# Interface replacements in an antibody Fv against a cupin domain-containing protein

The target is a cupin domain-containing protein from Pseudonocardia sp.

Target sequence: SGAASLHVARIAPGGTLGRHPTRQWQLFAVVEGAGWVAGPDDVRQPVEAGRAAVWKPGEEHSAGSDAGMLVVIAQSDLPPI

Starting Fv, numbered sequentially along each chain: VH: QVQLVQSGGGLVKPGGSLRLSCAASGFNISDSYLSWIRQAPGKGLEWVSDIYVIIDKIEYADFVKGRLTISRDNVKNSMYLHMNSLRVEDTAVYYCARDNNRDDVWGQGTLVTVSA VL: EIVMTQSPGTLSLSPGETATLSCRASQMVLSSLLAWYQQRRGQAPRLLIYGASKRATDTPDRFRGSGSGTDFILTISRLEPEDFAVYYCQYASGKSVTFGQGTKLEIK

The predicted pose of the binder on its target:
Amino acid sequence: SGAASLHVARIAPGGTLGRHPTRQWQLFAVVEGAGWVAGPDDVRQPVEAGRAAVWKPGEEHSAGSDAGMLVVIAQSDLPPI
Amino acid sequence: QVQLVQSGGGLVKPGGSLRLSCAASGFNISDSYLSWIRQAPGKGLEWVSDIYVIIDKIEYADFVKGRLTISRDNVKNSMYLHMNSLRVEDTAVYYCARDNNRDDVWGQGTLVTVSA
Amino acid sequence: EIVMTQSPGTLSLSPGETATLSCRASQMVLSSLLAWYQQRRGQAPRLLIYGASKRATDTPDRFRGSGSGTDFILTISRLEPEDFAVYYCQYASGKSVTFGQGTKLEIK
């Protein structure tokens, strides 16, 4: 299927990533800091360094952090382990 | 309140260049999935390109072959379509759009005419 | 490459009737990535249905999407004058986006 991609992003203190869908399986792994993620129901779940969220193709998601966080984002046509 | 405002179209000769602009208001493009979609006169919708702005992940339709490139400017809250080596078959209305599932947003469209 | 084929090309009906529009994928696709768009004359398209069956904001409940795999249907009950427009299905993968060629719903 499709190739996997891996990216690093910083969410600034007080920053948010607005609601949007993914077209591929998406891993959202927190490397440093803490924040929240939300799926299609908009219910925020806390997340911190060493934790990750996984979203399926088509799922809307959002995220944010009061103190800021560093995340790794991976996308693939195949589910992450 | 949430809108995409387009500009930059026009008439060019084959082989020419244009830059289309798509300015966002009411939301931040830096956390968005944005697309260019075109429609030739009397024809259906055709996807051109999109960008997942958070990670600058860009995809292009096969017909683009490097002639059309997408870019963005987070400070100006704008996305661009850089058009080079234009051909007559590139004549179309070009739309920019935000993909949010529930609440999509489209620009009004910009006509690009390529003719000798 | 996935091809989305819509039928019929043109559908002529009267207000109050029910329209059934078909979209067929050339291979199995994920329902979660299948959408329907409406384009009224002179306007930009707008999203009606996403995830094959979920209504976008402000989509009236007379619009219903269904289907999975290769066969998808848009049903429009109790047609209103503003519903006479062109309808496109769309499949969006991680590498590409494909629209069907459209179905024109016109007033009889």
């Amino acid at each position: 299927s499709g190739a996997a991609s891996l990216h690093v992003a910083r969410i600034a203190p007080g920053g948010t990533l607005g609601r949007h869908p993914t077209r591929q399986w998406q891993l959202f792994a927190v490397v440093e800091g803490a924040g929240w993620v939300a799926g299609p129901d908009d219910v925020r779940q806390p997340v911190e360094a060493g934790r990750a969220a996984v979203w399926k193709p088509g799922e809307e998601h959002s995220a944010g952090s009061d103190a800021g966080m560093l995340v790794v984002i991976a996308q693939s046509d195949l589910p992450p382990i | 309140q949430v809108q995409l405002v387009q500009s930059g179209g026009g008439l060019v000769k084959p082989g020419g260049s244009l830059r289309l602009s798509c300015a966002a208001s009411g939301f931040n493009i830096s956390d968005s999935y944005l697309s260019w979609i075109r429609q030739a006169p009397g024809k259906g919708l055709e996807w051109v390109s999109d960008i997942y702005v958070i990670i600058d992940k860009i995809e292009y339709a096969d017909f683009v072959k490097g002639r059309l490139t997408i870019s963005r400017d987070n400070v100006k809250n704008s996305m661009y379509l850089h058009m080079n080596s234009l051909r007559v078959e590139d004549t179309a209305v070009y739309y920019c759009a935000r993909d949010n599932n529930r609440d999509d947003v489209w620009g009004q469209g910009t006509l690009v005419t390529v003719s000798a | 490459e996935i091809v989305m084929t819509q039928s019929p090309g043109t559908l002529s009906l009267s207000p109050g009737e029910t329209a059934t529009l078909s979209c067929r994928a050339s291979q199995m696709v994920l329902s979660s990535l299948l959408a329907w768009y409406q384009q009224r004359r002179g306007q930009a398209p707008r999203l009606l249905i996403y995830g094959a069956s979920k209504r976008a904001t402000d989509t009236p409940d007379r619009f219903r999407g269904s289907g999975s795999g290769t066969d998808f249907i848009l049903t429009i009950s109790r047609l209103e004058p503003e519903d006479f427009a062109v309808y496109y299905c769309q499949y969006a993968s991680g590498k590409s986006v494909t629209f069907g060629q459209g179905t024109k719903l016109e007033i009889k």

Every structure and binding outcome described here comes from computational prediction, not measurement.

## The surface around target Pro21 and Arg23

The first step, VH Tyr33→Met, replaces a ring that rests against target Arg23. Predicted binding is essentially unchanged, and the starting design remains the template, the best design so far. Methionine preserves the contact, which apparently needs no aromatic ring.

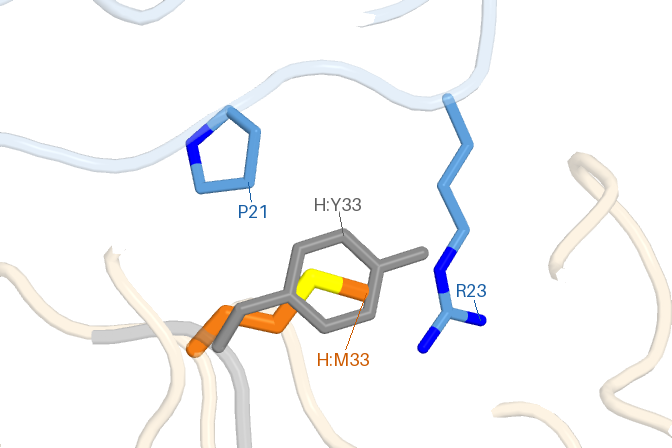
VH Tyr33→Met beside target Pro21 and Arg23, with the old side chain gray, the new one orange and target residues blue. The close-ups each come from a single predicted structure, whose polar contacts are dashed; the text counts only contacts that most of the models share.

VH Asp99→Ile is paired with VL Val97→Glu; the aspartate lies against target Pro21, and the valine grazes target Arg23. The modelled interface improves, and both replacements enter the template. Isoleucine offers the proline a nonpolar partner, while glutamate forms a salt bridge with the arginine. Either could account for the gain.

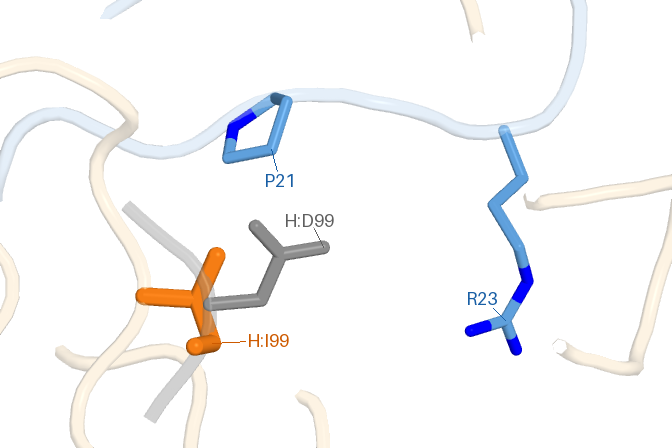
VH Asp99→Ile with target Pro21 and Arg23.

## CDR-H2, CDR-H3 and the VL edge

VH Ile55→Asn, Lys57→Thr, Asn100→Arg and Asn101→His are made together. The isoleucine contacts target His7 and Ile73, and the lysine hydrogen-bonds to target Ser5, Gln24 and Gln75. VH Asn100 meets target Arg19, and VH Asn101 meets target Pro21 and Glu60. Predicted binding is much weaker, and the set is discarded. The complex cannot be modelled reliably, so the cause is unresolved.

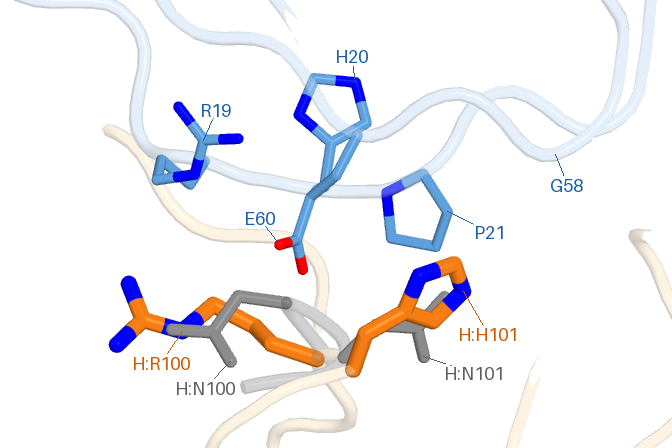
VH Asn101→His and Asn100→Arg with target Arg19, His20, Pro21, Gly58 and Glu60.

The next step combines VH Tyr52→Trp, Glu59→Asp and Arg102→Thr with VL Gly94→Arg. The tyrosine hydrogen-bonds to target His20 and Gln26, and VH Arg102 contacts target Arg19 and pairs with target Asp42. The glutamate brushes target Arg23, to which the glycine backbone bonds. The combination is predicted to be highly damaging and is dropped. Tryptophan reaches target Ile73 and VL Arg94 pairs with target Asp77, but these gains may not offset losing the Asp42 salt bridge and hydrogen bonds from VH Lys57.

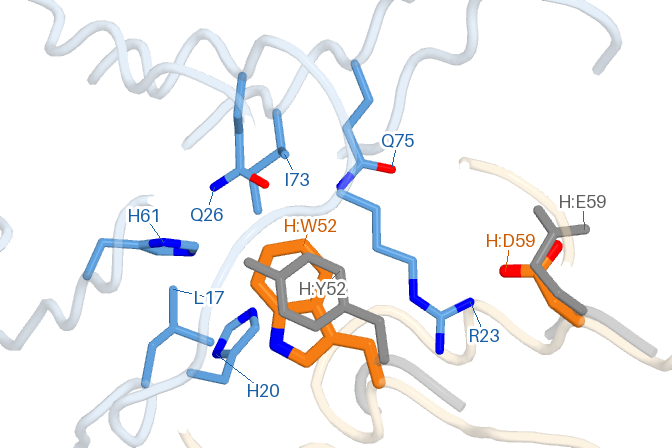
VH Tyr52→Trp and Glu59→Asp among target residues including His20, Arg23, Gln26 and Ile73.

VL Leu30→Asn and Lys95→Arg alter a leucine resting on target Pro57 and a lysine skimming target Ser1 and Arg23. The pair is predicted to be tolerated, without gain, and is not kept. Contact with the proline loosens and the new arginine scarcely engages, suggesting a forgiving edge.

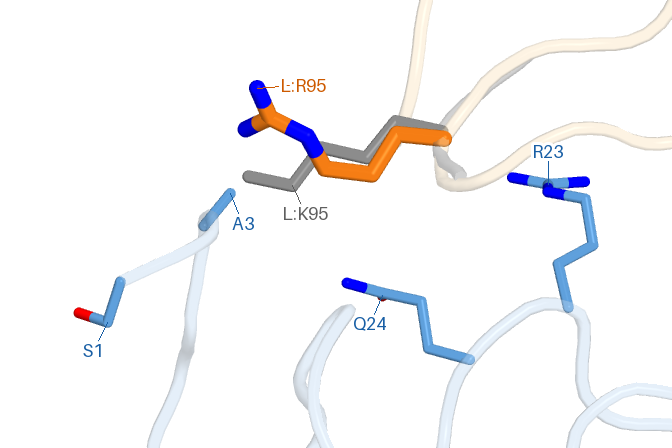
VL Lys95→Arg with target Ser1, Ala3, Arg23 and Gln24.

VH Val53→Pro changes a residue with no persistent target contact. This variant is predicted to bind better and becomes the template. Proline settles against target Leu17 and His20, although VH Tyr52 loses its hydrogen bond to that histidine. The added packing, perhaps with a stiffer loop, is the likely benefit.

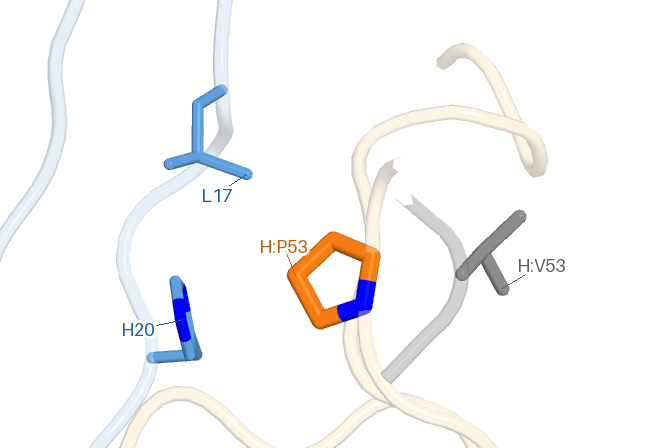
VH Val53→Pro with target Leu17 and His20.

## The target segment from Leu17 to Arg23

VH Tyr33→Met recurs, with the tyrosine now touching target His20 and hydrogen-bonding to target Arg23. Predicted binding holds level, and the template stands. Methionine lies against target His20 and Pro21, apparently an even trade of a hydrogen bond for packing.

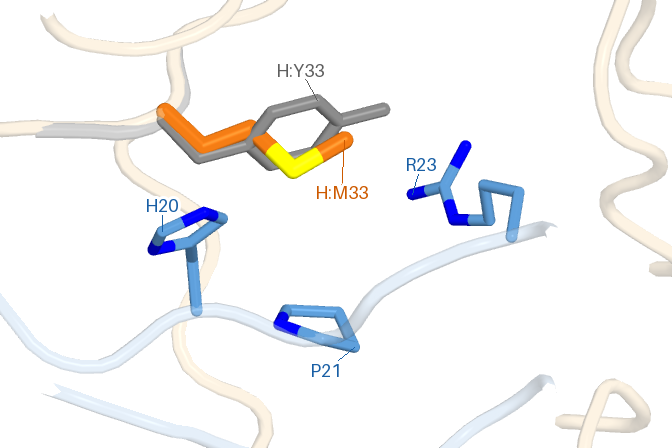
VH Tyr33→Met with target His20, Pro21 and Arg23.

VH Asn100→Gln accompanies VL Ser96→Arg. The asparagine holds target Arg19 through packing and a backbone hydrogen bond; the serine only grazes target Arg23. The modelled interface deteriorates, and neither is retained. Glutamine still engages Arg19, but VH Ile99 leaves target Pro21 and VH Asn101 loses its bond to target Glu60, possibly because CDR-H3 shifts.

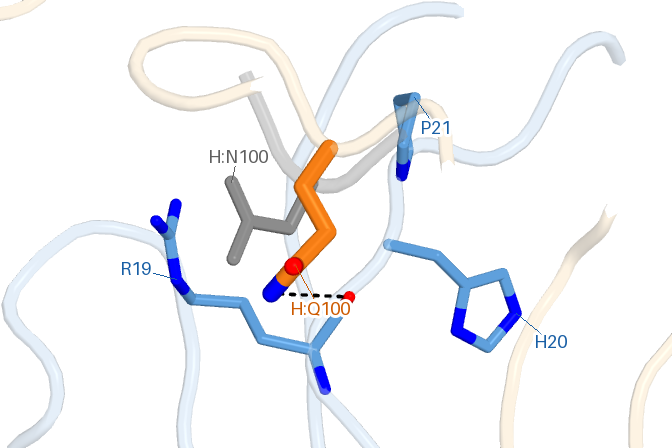
VH Asn100→Gln with target Arg19, His20 and Pro21.

VH Tyr52→Met and Ile54→Lys replace a tyrosine now in glancing contact with target Thr22, Arg23 and Gln75, and an isoleucine against target Leu17. The variant is predicted to bind far worse and is set aside. Lysine still reaches the leucine but brings charge to a nonpolar patch, a plausible cost, while methionine hardly meets target His20.

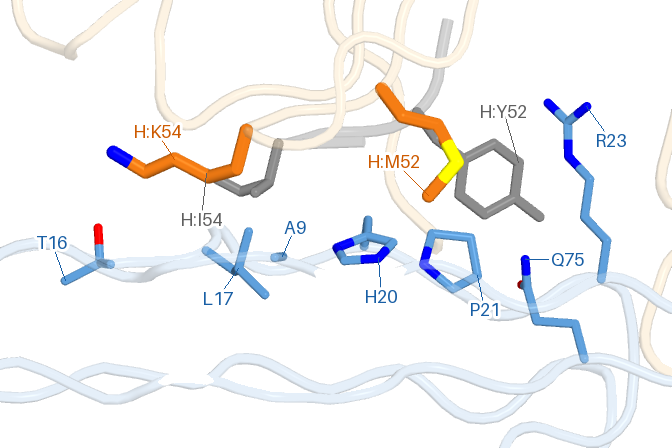
VH Ile54→Lys and Tyr52→Met among target residues including Ala9, Leu17, His20 and Gln75.

In VL Leu33→Phe with Ser96→Thr, the leucine sits on target Pro57 and the serine brushes target Arg23. Much weaker predicted binding rules the pair out. Phenylalanine extends to target Arg23 and Gly58, but VL Leu30 loses the proline and VL Ser93 its backbone bond to the arginine. The larger ring may displace its neighbours.

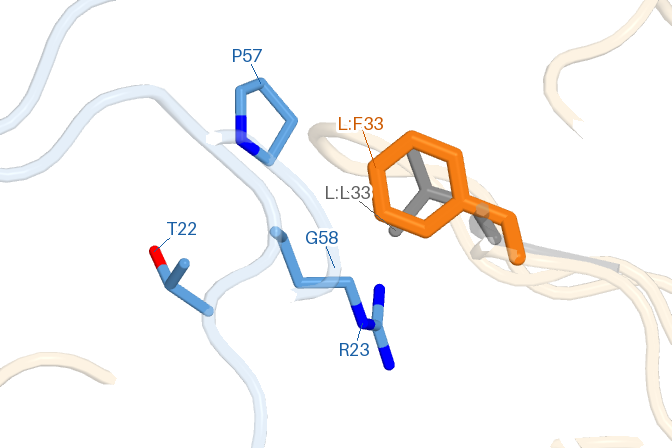
VL Leu33→Phe with target Thr22, Arg23, Pro57 and Gly58.

VH Tyr52→Val and Pro53→Lys exchange the loosely engaged tyrosine and the proline on target Leu17 and His20. The modelled interface deteriorates sharply, leaving the template as it was. Lysine finds no lasting partner and valine only skims the histidine, so lost proline packing probably contributes.

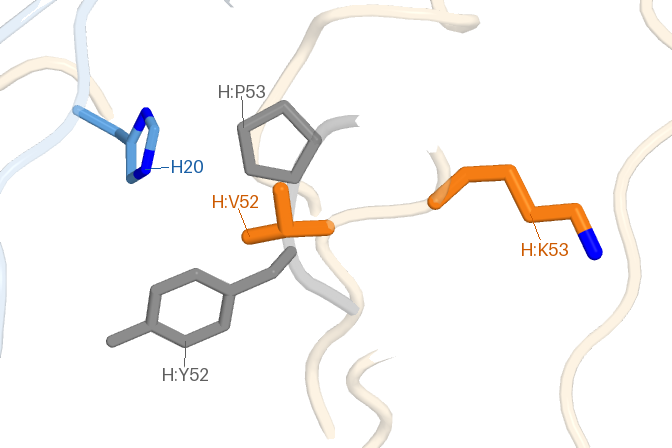
VH Pro53→Lys and Tyr52→Val near target His20, with the old binder superimposed on the new pose.

## Polar and charged contacts

VL Lys95→Tyr replaces a side chain that just reaches target Arg23. It is predicted to be tolerated but no better, and is not adopted. Tyrosine touches target Ala3 and hydrogen-bonds to target Asp77; these contacts do not explain the lack of gain.

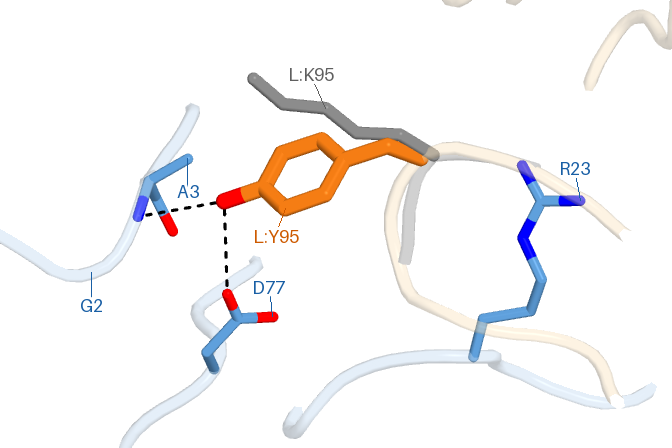
VL Lys95→Tyr with target Gly2, Ala3, Arg23 and Asp77.

VH Asp31→Gln is combined with VH Lys57→Ser. The aspartate engages target Thr16, Leu17 and Gly18, and the lysine bonds to target Gln24 and Gln75. Predicted binding is weaker, and both are dropped. Glutamine preserves contact with Thr16 and Gly18, whereas serine seems too short for the lysine's hydrogen bonds, a possible source of the loss.

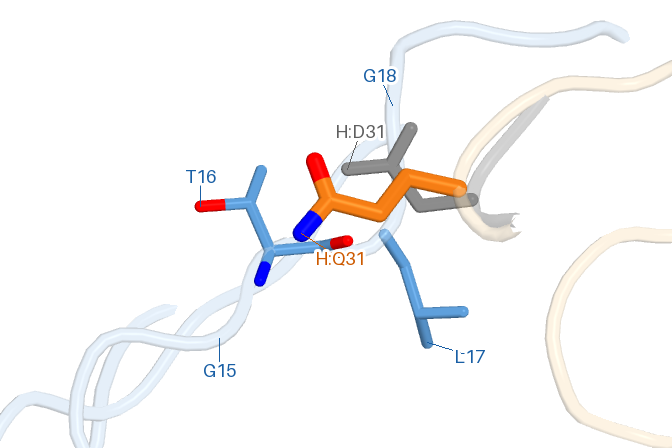
VH Asp31→Gln with target Gly15, Thr16, Leu17 and Gly18.

VL Glu97→Ala changes the glutamate paired with target Arg23. Predicted binding is about the same, and the template keeps glutamate. Alanine makes little contact, so the salt bridge appears dispensable, pointing indirectly to VH Ile99 as the source of their earlier joint gain.

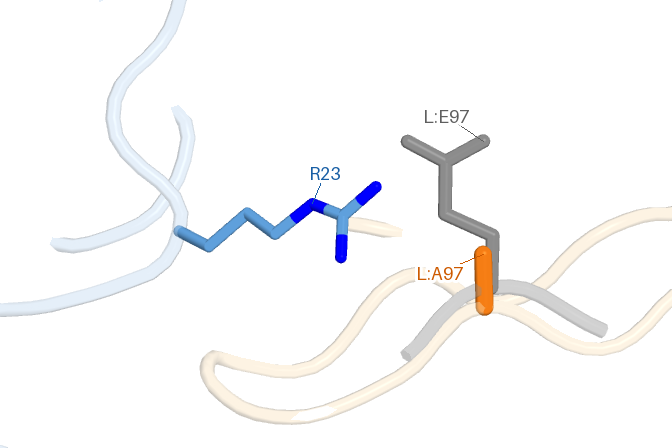
VL Glu97→Ala with target Arg23.

VH Arg102→Asn replaces a residue that pairs with target Asp42 while lying against the like-charged target Arg19. The replacement is predicted to be severely damaging and is rejected. Asparagine makes neither contact, and VH Ile99 and Asn100 lose their partners too. The arginine probably anchors the loop, outweighing any repulsion.

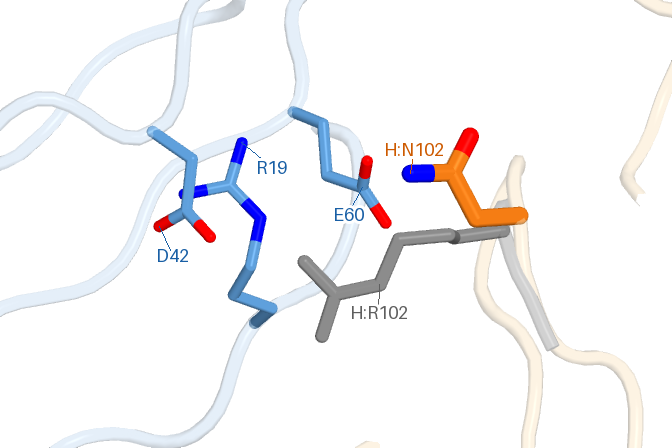
VH Arg102→Asn with target Arg19, Asp42 and Glu60.

## CDR-H2 and the target strands

VH Tyr33→Met is now joined by VH Tyr52→Glu. The former tyrosine contacts target His20 and Arg23; the latter brushes target Thr22, Arg23 and Gln75. The pair is predicted to be advantageous and is carried forward. Methionine covers target His20 and Pro21, and glutamate hydrogen-bonds to target Gln75. Since methionine alone is neutral on this template, glutamate likely supplies the gain, by itself or in concert with it.

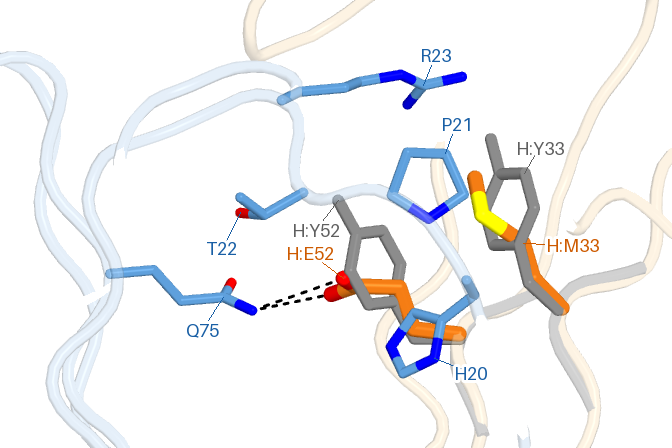
VH Tyr33→Met and Tyr52→Glu with target His20, Pro21, Thr22, Arg23 and Gln75.

VH Ile54→Leu and Lys57→Arg come with VL Lys95→Arg and Ser96→Gly. The isoleucine touches target Leu17, the VH lysine meets target His7, Gln24 and Gln75, and both VL residues graze target Arg23. Predicted binding is stronger, and all four join the template. Leucine additionally reaches target Ala9 and Ile11, VH Arg57 hydrogen-bonds to target Ser5, Gln24 and Gln75, and VH Ile55 gains target Ile73. The VL pair makes little contact, so closer CDR-H2 fit is a plausible cause, though no replacement is isolated.

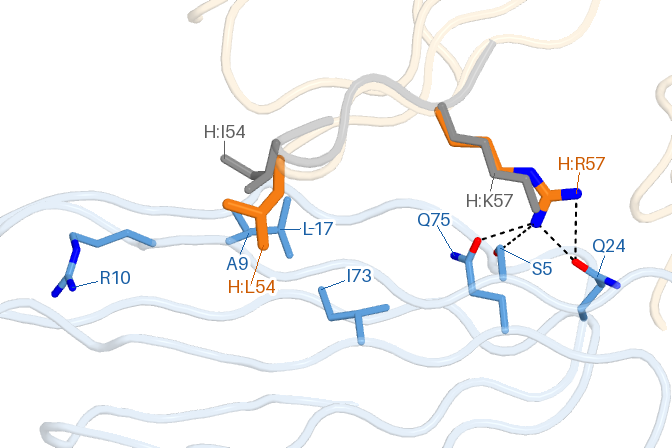
VH Ile54→Leu and Lys57→Arg among target residues including Ser5, Ala9, Leu17, Gln24 and Gln75.

VH Pro53→Ala and Arg102→Pro alter the proline on target Leu17 and His20 and the arginine at target Arg19 and Asp42. The variant is predicted to bind much worse and is discarded. Neither new residue holds the target, and VH Asp31 loses hydrogen bonds, consistent with both loops losing an anchor.

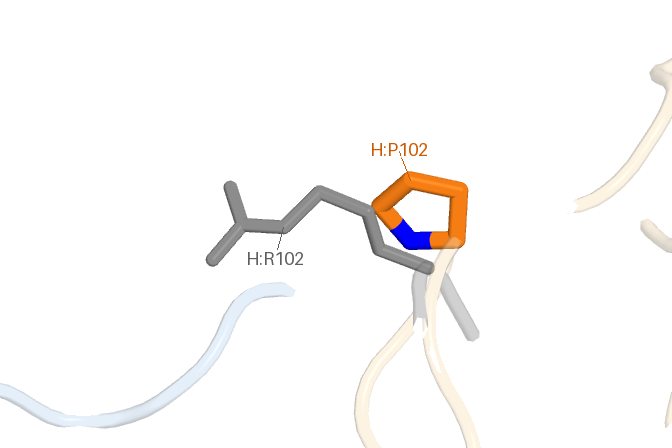
VH Arg102→Pro, with the old binder superimposed on the new pose and no target residue near enough to draw.

## The complete interface

The best design, predicted to bind far better than the start, carries VH Met33, Glu52, Pro53, Leu54, Arg57 and Ile99, with VL Arg95, Gly96 and Glu97.

Final sequence: VH: QVQLVQSGGGLVKPGGSLRLSCAASGFNISDSMLSWIRQAPGKGLEWVSDIEPLIDRIEYADFVKGRLTISRDNVKNSMYLHMNSLRVEDTAVYYCARINNRDDVWGQGTLVTVSA VL: EIVMTQSPGTLSLSPGETATLSCRASQMVLSSLLAWYQQRRGQAPRLLIYGASKRATDTPDRFRGSGSGTDFILTISRLEPEDFAVYYCQYASGRGETFGQGTKLEIK

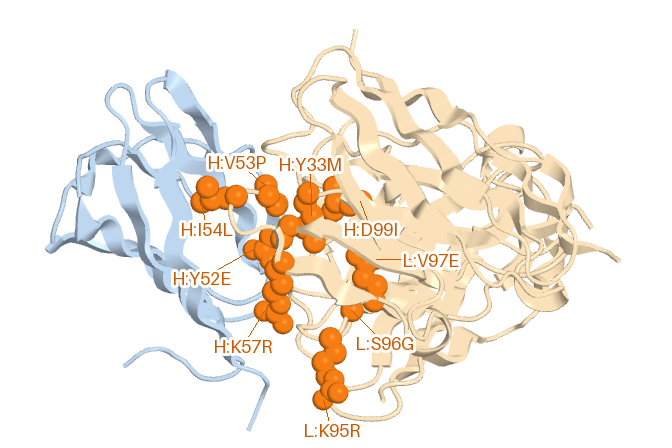
The final complex, with the target pale blue, the binder pale orange and side chains that differ from the start as orange spheres.

The predictions favor an interface carried mainly by VH. Nonpolar side chains suit the target's strands: VH Pro53 on target Leu17 and His20, VH Leu54 on target Ala9, Ile11 and Leu17, VH Ile55 on target His7 and Ile73, and VH Ile99 on target Pro21. Among polar contacts, they favor glutamate at VH 52 facing target Gln75, alongside VH Met33; a long hydrogen-bond donor at VH 57; and especially arginine at VH 102 reaching target Asp42. VL positions 30, 95 and 97 are more permissive.

The clearest thing to avoid is losing VH Arg102. On the less direct evidence of combined replacements, the predictions also disfavor short side chains at VH 57, lysine at VH 53 or 54, and added bulk at VH 100 or VL 33.